# Fitting a minibinder to a bacterial GNAT acetyltransferase

The site on this bacterial GNAT superfamily N-acetyltransferase posed a mixed chemical problem. It offered a strand edge with free hydrogen-bonding groups, aromatic and methionine side chains to cover, and charged groups that would be costly to bury unpaired. An 82-residue minibinder had to accommodate them all.

Target sequence: MSTTTLSFDAVTPADFHIIAELGHQIWHAHYSKIISQQQIDYMLTGRYTPENLQAYVDAPDRWLKLLRVGDKAVGYFSYALTRTPAEMKLEQLYLLPALHGQGLGGQMLAEVERAARTQGCRVLMLTVNKSNHSSIAVYRHRGFSVREEAVFDIGNGFVMDDYVMVKSLG

Starting binder: RRRFRFRIIRRDADGNEYESDYEFDDPQEAYDFFYENFSPYLSDERLDALDMFFRMAIYAAEKGGSDDELDEAEDALDRLLK

Computed backbone of the complex, before any changes:
Amino acid sequence: MSTTTLSFDAVTPADFHIIAELGHQIWHAHYSKIISQQQIDYMLTGRYTPENLQAYVDAPDRWLKLLRVGDKAVGYFSYALTRTPAEMKLEQLYLLPALHGQGLGGQMLAEVERAARTQGCRVLMLTVNKSNHSSIAVYRHRGFSVREEAVFDIGNGFVMDDYVMVKSLG
Amino acid sequence: RRRFRFRIIRRDADGNEYESDYEFDDPQEAYDFFYENFSPYLSDERLDALDMFFRMAIYAAEKGGSDDELDEAEDALDRLLK
């Protein structure tokens, strides 16, 4: 079995097309049975514009990274400082479906923890749908606990019900 | 005319509740307010669903009124939030 090298590479403008391409593949695989192709394309077109991605590169308090296995980009993730001192939020964590089940999501999460510590953060925060029991179990196993619940009722029966989970980084 | 309302309830670990309630007539104002004030507290998946919804609502408003596009956006939002 060949040994494969993992790397976590800060995104540069030369990588923007890679993010857009990964987003397209990952989002279509996930959302194609939930909403239409046109709706997925609309969401993607607005999300990964050069302007939006440049804002990540230029921001002193936000980070966007690629996960590479060898030379191949297979995922990306982002994290940002919050308004709370010494707190980092995991924002995005995406992986090509073919690579699921190999511990790569955990590797990206571990890199976010390392980066947060390097930034002097004492807390890593994320939000998760209360009904996503499998992800919550993973986060609890990794040392996260619920700090608060947040309910966003946006009318017409549309309710978002999330946990805010945190991990002490020491 | 459609109202865009946000009711936010937060519960800390001690069980204390904090509630706020906001209402808008204009989808652009609703989107701007929501994004500025609450986007840090939502997962990316939720932000993407709301972004799609509000951008379609703004588009529908620019075409001069209610139409099937807002209904389609609401249906998509419902599916994404489940």

All structures were computed, and the binding outcomes were judged from those models rather than measured. Each variant was compared with the template, the best design up to that point, initially the starting binder.

## D48E+A76E

D48E+A76E was predicted to weaken binding. In the binder's second helix, D48 had rested against target W27 and formed a salt bridge with R47, while A76, in the third helix, only grazed target I35 and Q39. The variant could not be placed reliably, and neither replacement could be singled out.

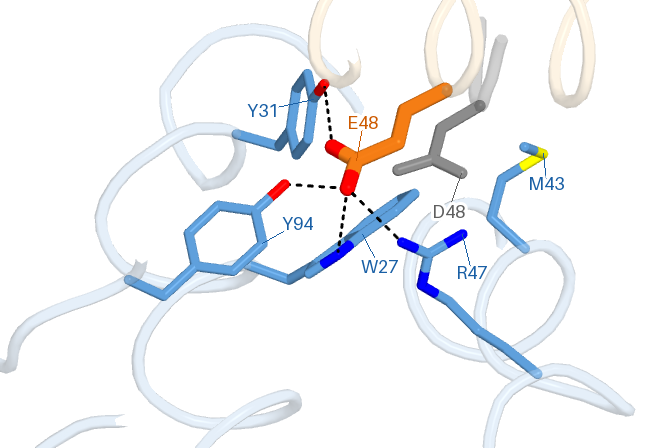
D48E near target W27 and R47, with the old side chain gray, the new one orange and target residues blue. Dashes in these pictures mark polar contacts in a single prediction; some don't hold up in repeat predictions, and the text doesn't count them.

## R10H

With R10H, predicted affinity decreased. Arginine on the binder's first strand had lain against target E148 and formed a salt bridge with it. Histidine, shorter and mostly uncharged, probably could not sustain that pairing, although the modelled complex was too uncertain to show this.

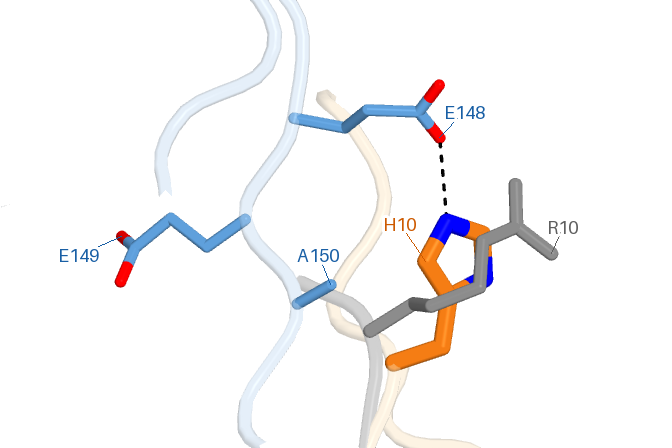
R10H beside target E148, E149 and A150.

## L42D+R46M

L42D+R46M was predicted to be strongly deleterious. The binder's loop residue L42 had covered target F152 and M160, and R46, in the second helix, had paired with target D162. Putting charge on a hydrophobic patch and removing a carboxylate's partner were both plausible costs, but no dependable arrangement emerged, and their effects remained entangled.

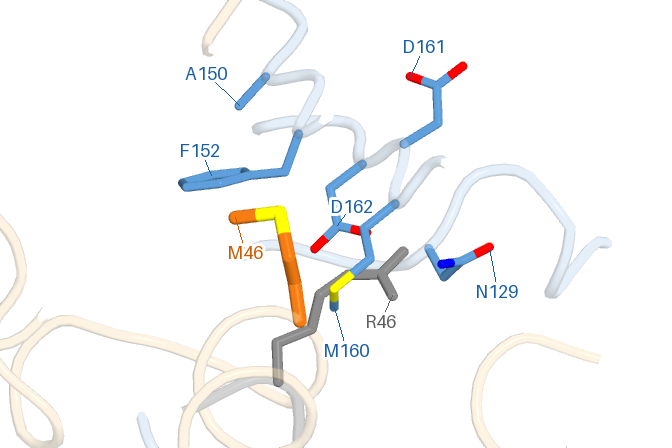
R46M among target N129, M160 and D162.

## D12E+D44G

Predicted affinity fell with D12E+D44G. Binder D12, on the first strand, had scarcely reached target R147 and E148, whereas D44 formed a salt bridge with target R47 and sat against E91 and Q92. Glycine removed that side chain and may have loosened the second helix, but the variant's placement was uncertain and D12E could also have contributed.

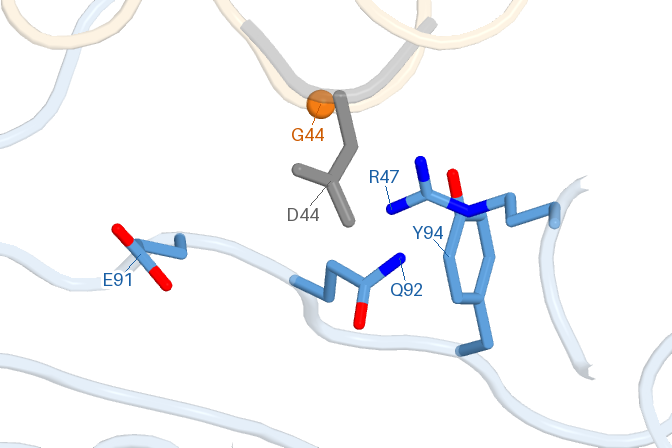
D44G near target R47, E91 and Q92.

## D78H

D78H was predicted to be neutral. Histidine in the third helix leaned on target F158 as aspartate had, although binder L77 and L81 lost contact with that ring. The position apparently did not require a negative charge, and the template stayed unchanged.

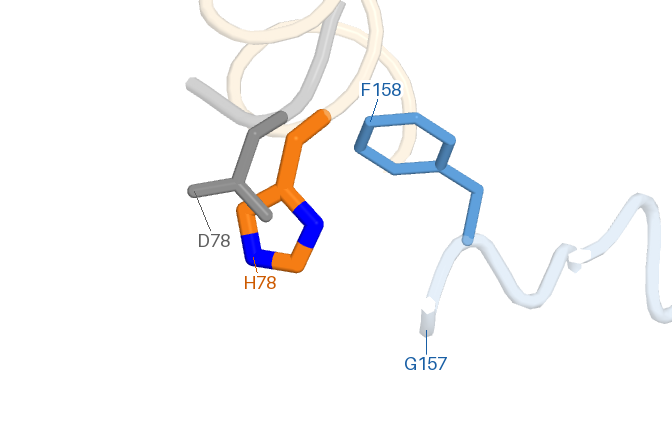
D78H beside target G157 and F158.

## R46H

R46H was predicted to strengthen binding greatly. Histidine kept arginine's packing against target N129, M160 and D162, but exchanged the salt bridge for hydrogen bonds to N129 and D162. The neighboring loop also rearranged. Binder S43 gave up a backbone hydrogen bond to target T127 for one to D162 and settled against V128 and N129, while binder L42 lost target K89 and M160.

The compact imidazole, able to donate and accept hydrogen bonds, seemed to fit this polar spot better than a long, flexible cation. This variant became the template.

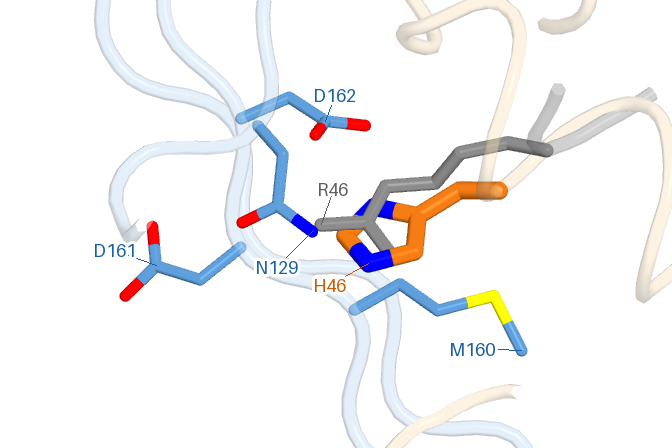
R46H among target N129, M160 and D162.

## F53Y

F53Y left predicted affinity essentially unchanged. Neither ring at this second-helix position touched the target consistently, so the added hydroxyl had no evident partner there. The replacement was not kept.

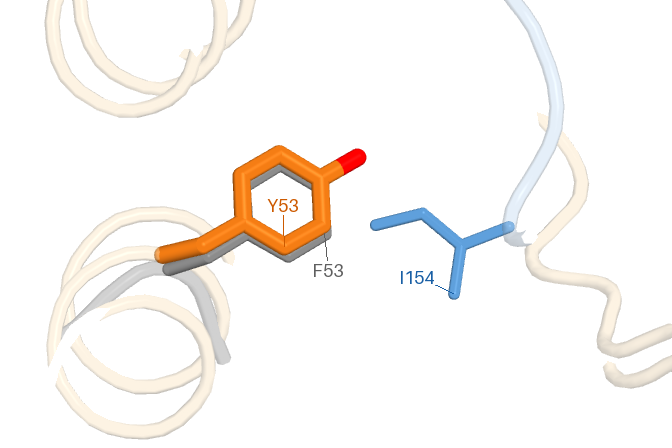
F53Y with target I154.

## M56W+L81I

M56W+L81I was predicted to be deleterious. In the second helix, tryptophan preserved methionine's contact with target Y42 and also reached Q39. In the third, isoleucine covered target F158 and M160 as leucine had. Binder D48 even gained a hydrogen bond to target Y31. These contacts did not explain the decline, which could have come from either replacement.

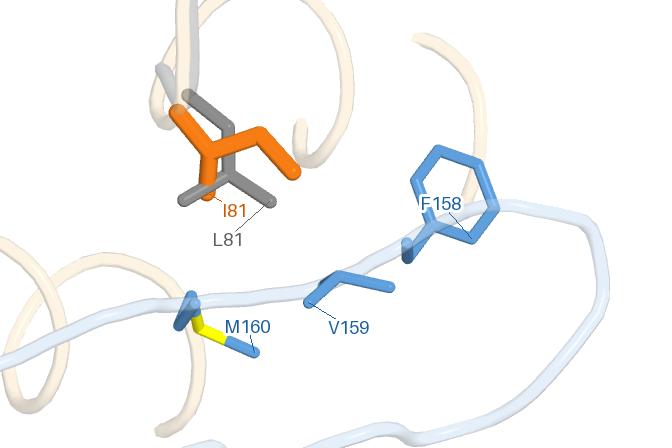
L81I against target F158 and M160.

## D48L

Predicted affinity held steady with D48L. Leucine gave up the salt bridge to target R47 but nestled against W27, M43 and R47, while binder D44 paired with that arginine and hydrogen-bonded to target Y94. Nonpolar contact and a substitute charge partner may have offset the loss. The template retained D48.

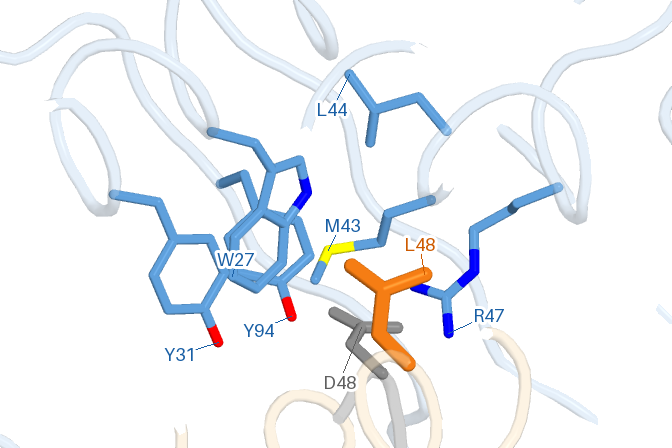
D48L among target W27, M43 and R47.

## A76N

A76N was predicted to neither strengthen nor weaken binding. Asparagine reached far enough to hydrogen-bond with target Q39, which binder M52 now touched as well. Such a bond may be worth little more than the bonds to water it displaces, and the variant was set aside.

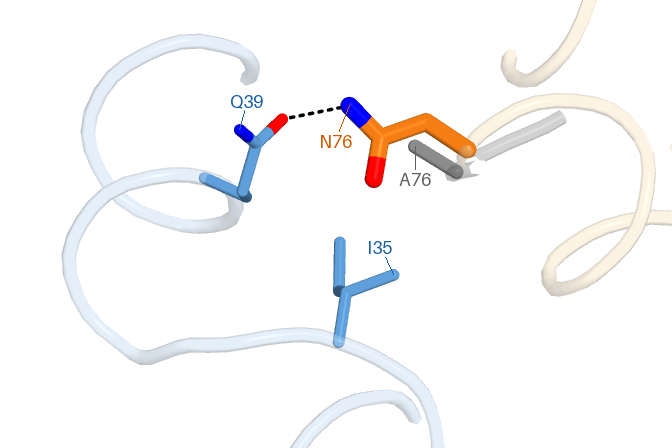
A76N near target I35 and Q39.

## I9L

I9L made no appreciable difference to predicted affinity. Both residues bonded to target V151 through the backbone, so this strand pairing seemed indifferent to side-chain branching. New contacts from binder Y41 to target E148 and binder L80 to target I34 brought no net benefit, and I9 stayed.

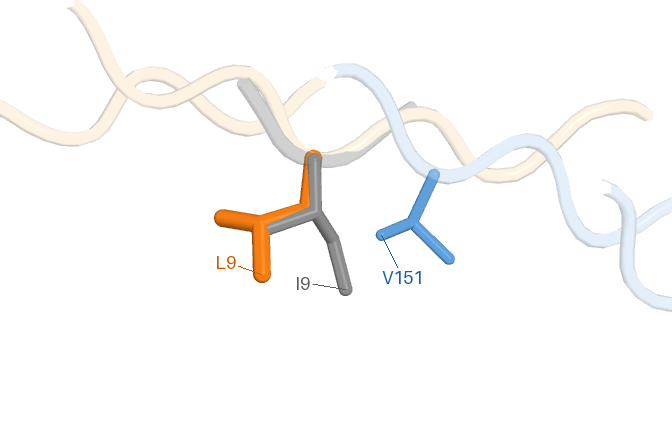
I9L opposite target V151.

## A76R+D78E

A76R+D78E was predicted to weaken binding. Despite its length, arginine only brushed target Q39, and glutamate remained against target F158. Binder M56 lost contact with target Y42, while binder F6 and L50 gained F152 and binder D51 gained M43. Neither new charge found a target partner, but the contacts offered no clear cause.

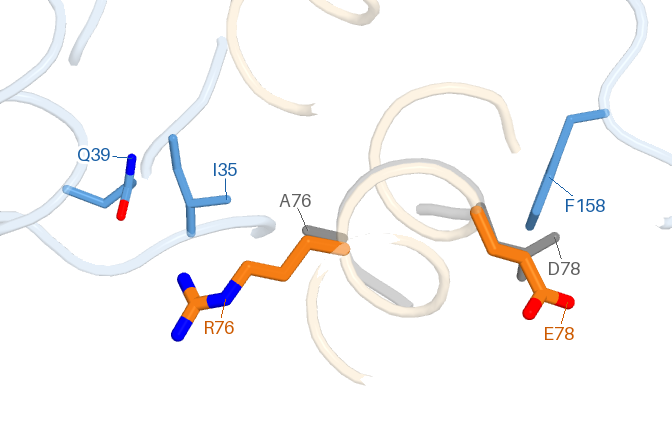
A76R+D78E near target I35, Q39 and F158.

## R7S

R7S was predicted to be neutral and was not carried forward. Serine preserved the first strand's backbone hydrogen bond with target D153. Arginine had formed no salt bridge there, which probably made its side chain dispensable.

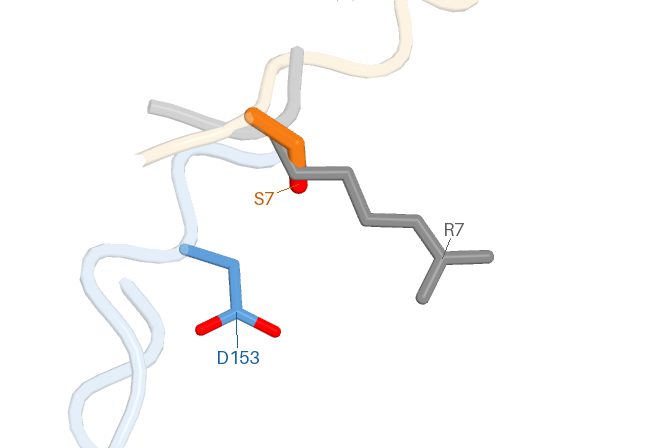
R7S opposite target D153.

## Y59E+A76I

With Y59E+A76I, predicted affinity increased. Y59, in the binder's second helix, had hardly met target Y42, whereas glutamate lay against it and formed a hydrogen bond, a natural pairing for a carboxylate and a tyrosine. Isoleucine in the third helix made fuller contact with target Q39 than alanine had. Binder M52 also packed against Y42, and a backbone hydrogen bond to that tyrosine shifted from binder R55 to M56.

Two marginal positions had become engaged, which plausibly explained the gain, though neither replacement was tested alone. Both joined R46H in the template.

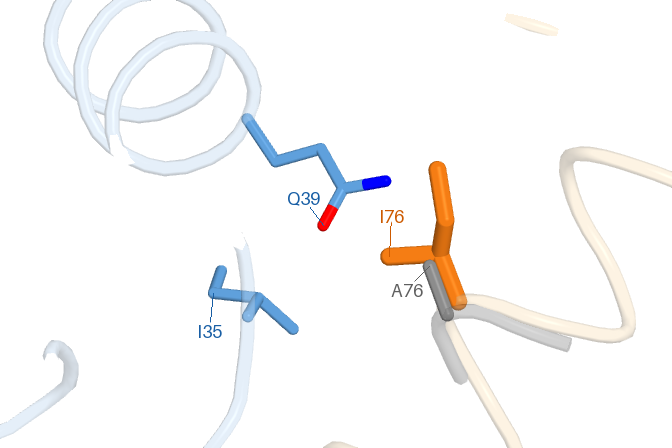
A76I beside target I35 and Q39.

## M56R

Predicted affinity was about the same after M56R. Arginine stayed against target Y42 and hydrogen-bonded to Q39, but lost methionine's backbone hydrogen bond to Y42. Its aliphatic stem apparently stood in adequately for methionine, and the template was retained.

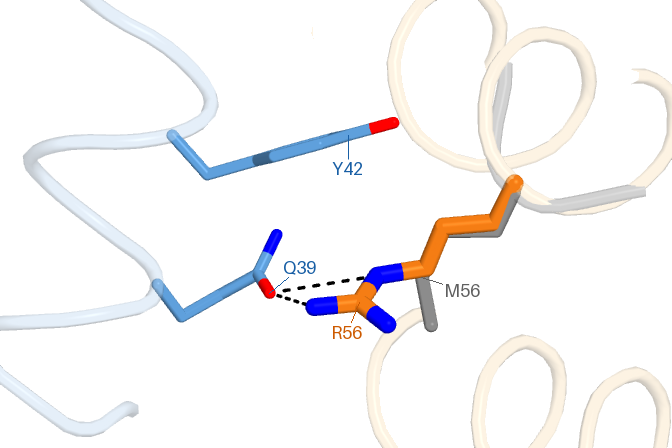
M56R near target Q39 and Y42.

## H46Y

H46Y was predicted to weaken binding sharply. Tyrosine kept the hydrogen bond to target N129 and extended its packing to D161, but lost the hydrogen bond to D162. Binder S43 also left target N129, and more distant contacts with target E148 and Y42 disappeared. The larger ring probably disturbed the close polar fit that histidine allowed, so H46 remained.

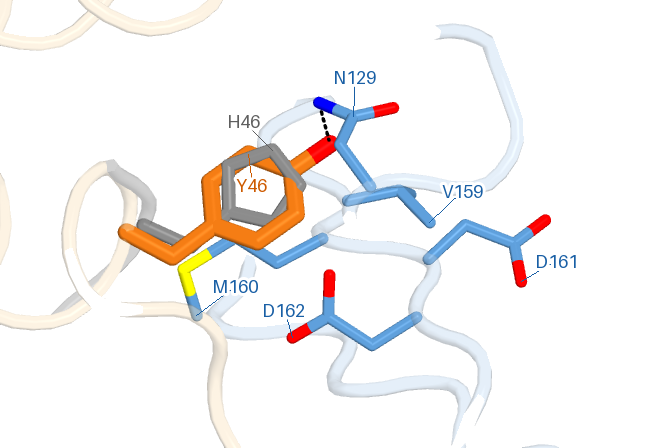
H46Y among target N129, M160, D161 and D162.

## What the predictions favored

The best design was R46H+Y59E+A76I, with a confidently modelled interface and much higher predicted affinity than the starting binder.

Final binder: RRRFRFRIIRRDADGNEYESDYEFDDPQEAYDFFYENFSPYLSDEHLDALDMFFRMAIEAAEKGGSDDELDEAEDILDRLLK

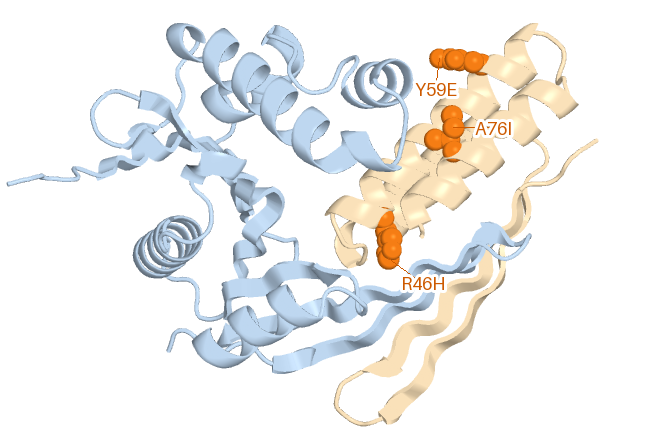
The final complex, with the target pale blue, the binder pale orange and the side chains that differ from the start as orange spheres.

The predictions favored a binder strand paired along the target's edge, with positions 7, 9, 11 and 13 bonding through the backbone to target D153, V151, E149 and R147. Positions 7 and 9 tolerated the side-chain changes tried, whereas position 10 preferred arginine to histidine opposite target E148.

Nonpolar side chains covered much of the remaining site. Binder F6, I8, F34, F38 and L50 surrounded target F152, binder L77 and L81 covered target F158, and binder M52 and L80 met target M43. Most were never varied, so their importance was inferred from the models.

The clearest preference was for histidine at binder position 46, bridging target N129 and D162. Glutamate at 59 and isoleucine at 76 were favored as a pair, facing target Y42 and Q39. Position 48 accepted either an acid or leucine. The predictions argued against tyrosine at 46 and, less conclusively because the replacements came in pairs, against charge at 42 or 76, glycine at 44, and tryptophan at 56 combined with isoleucine at 81.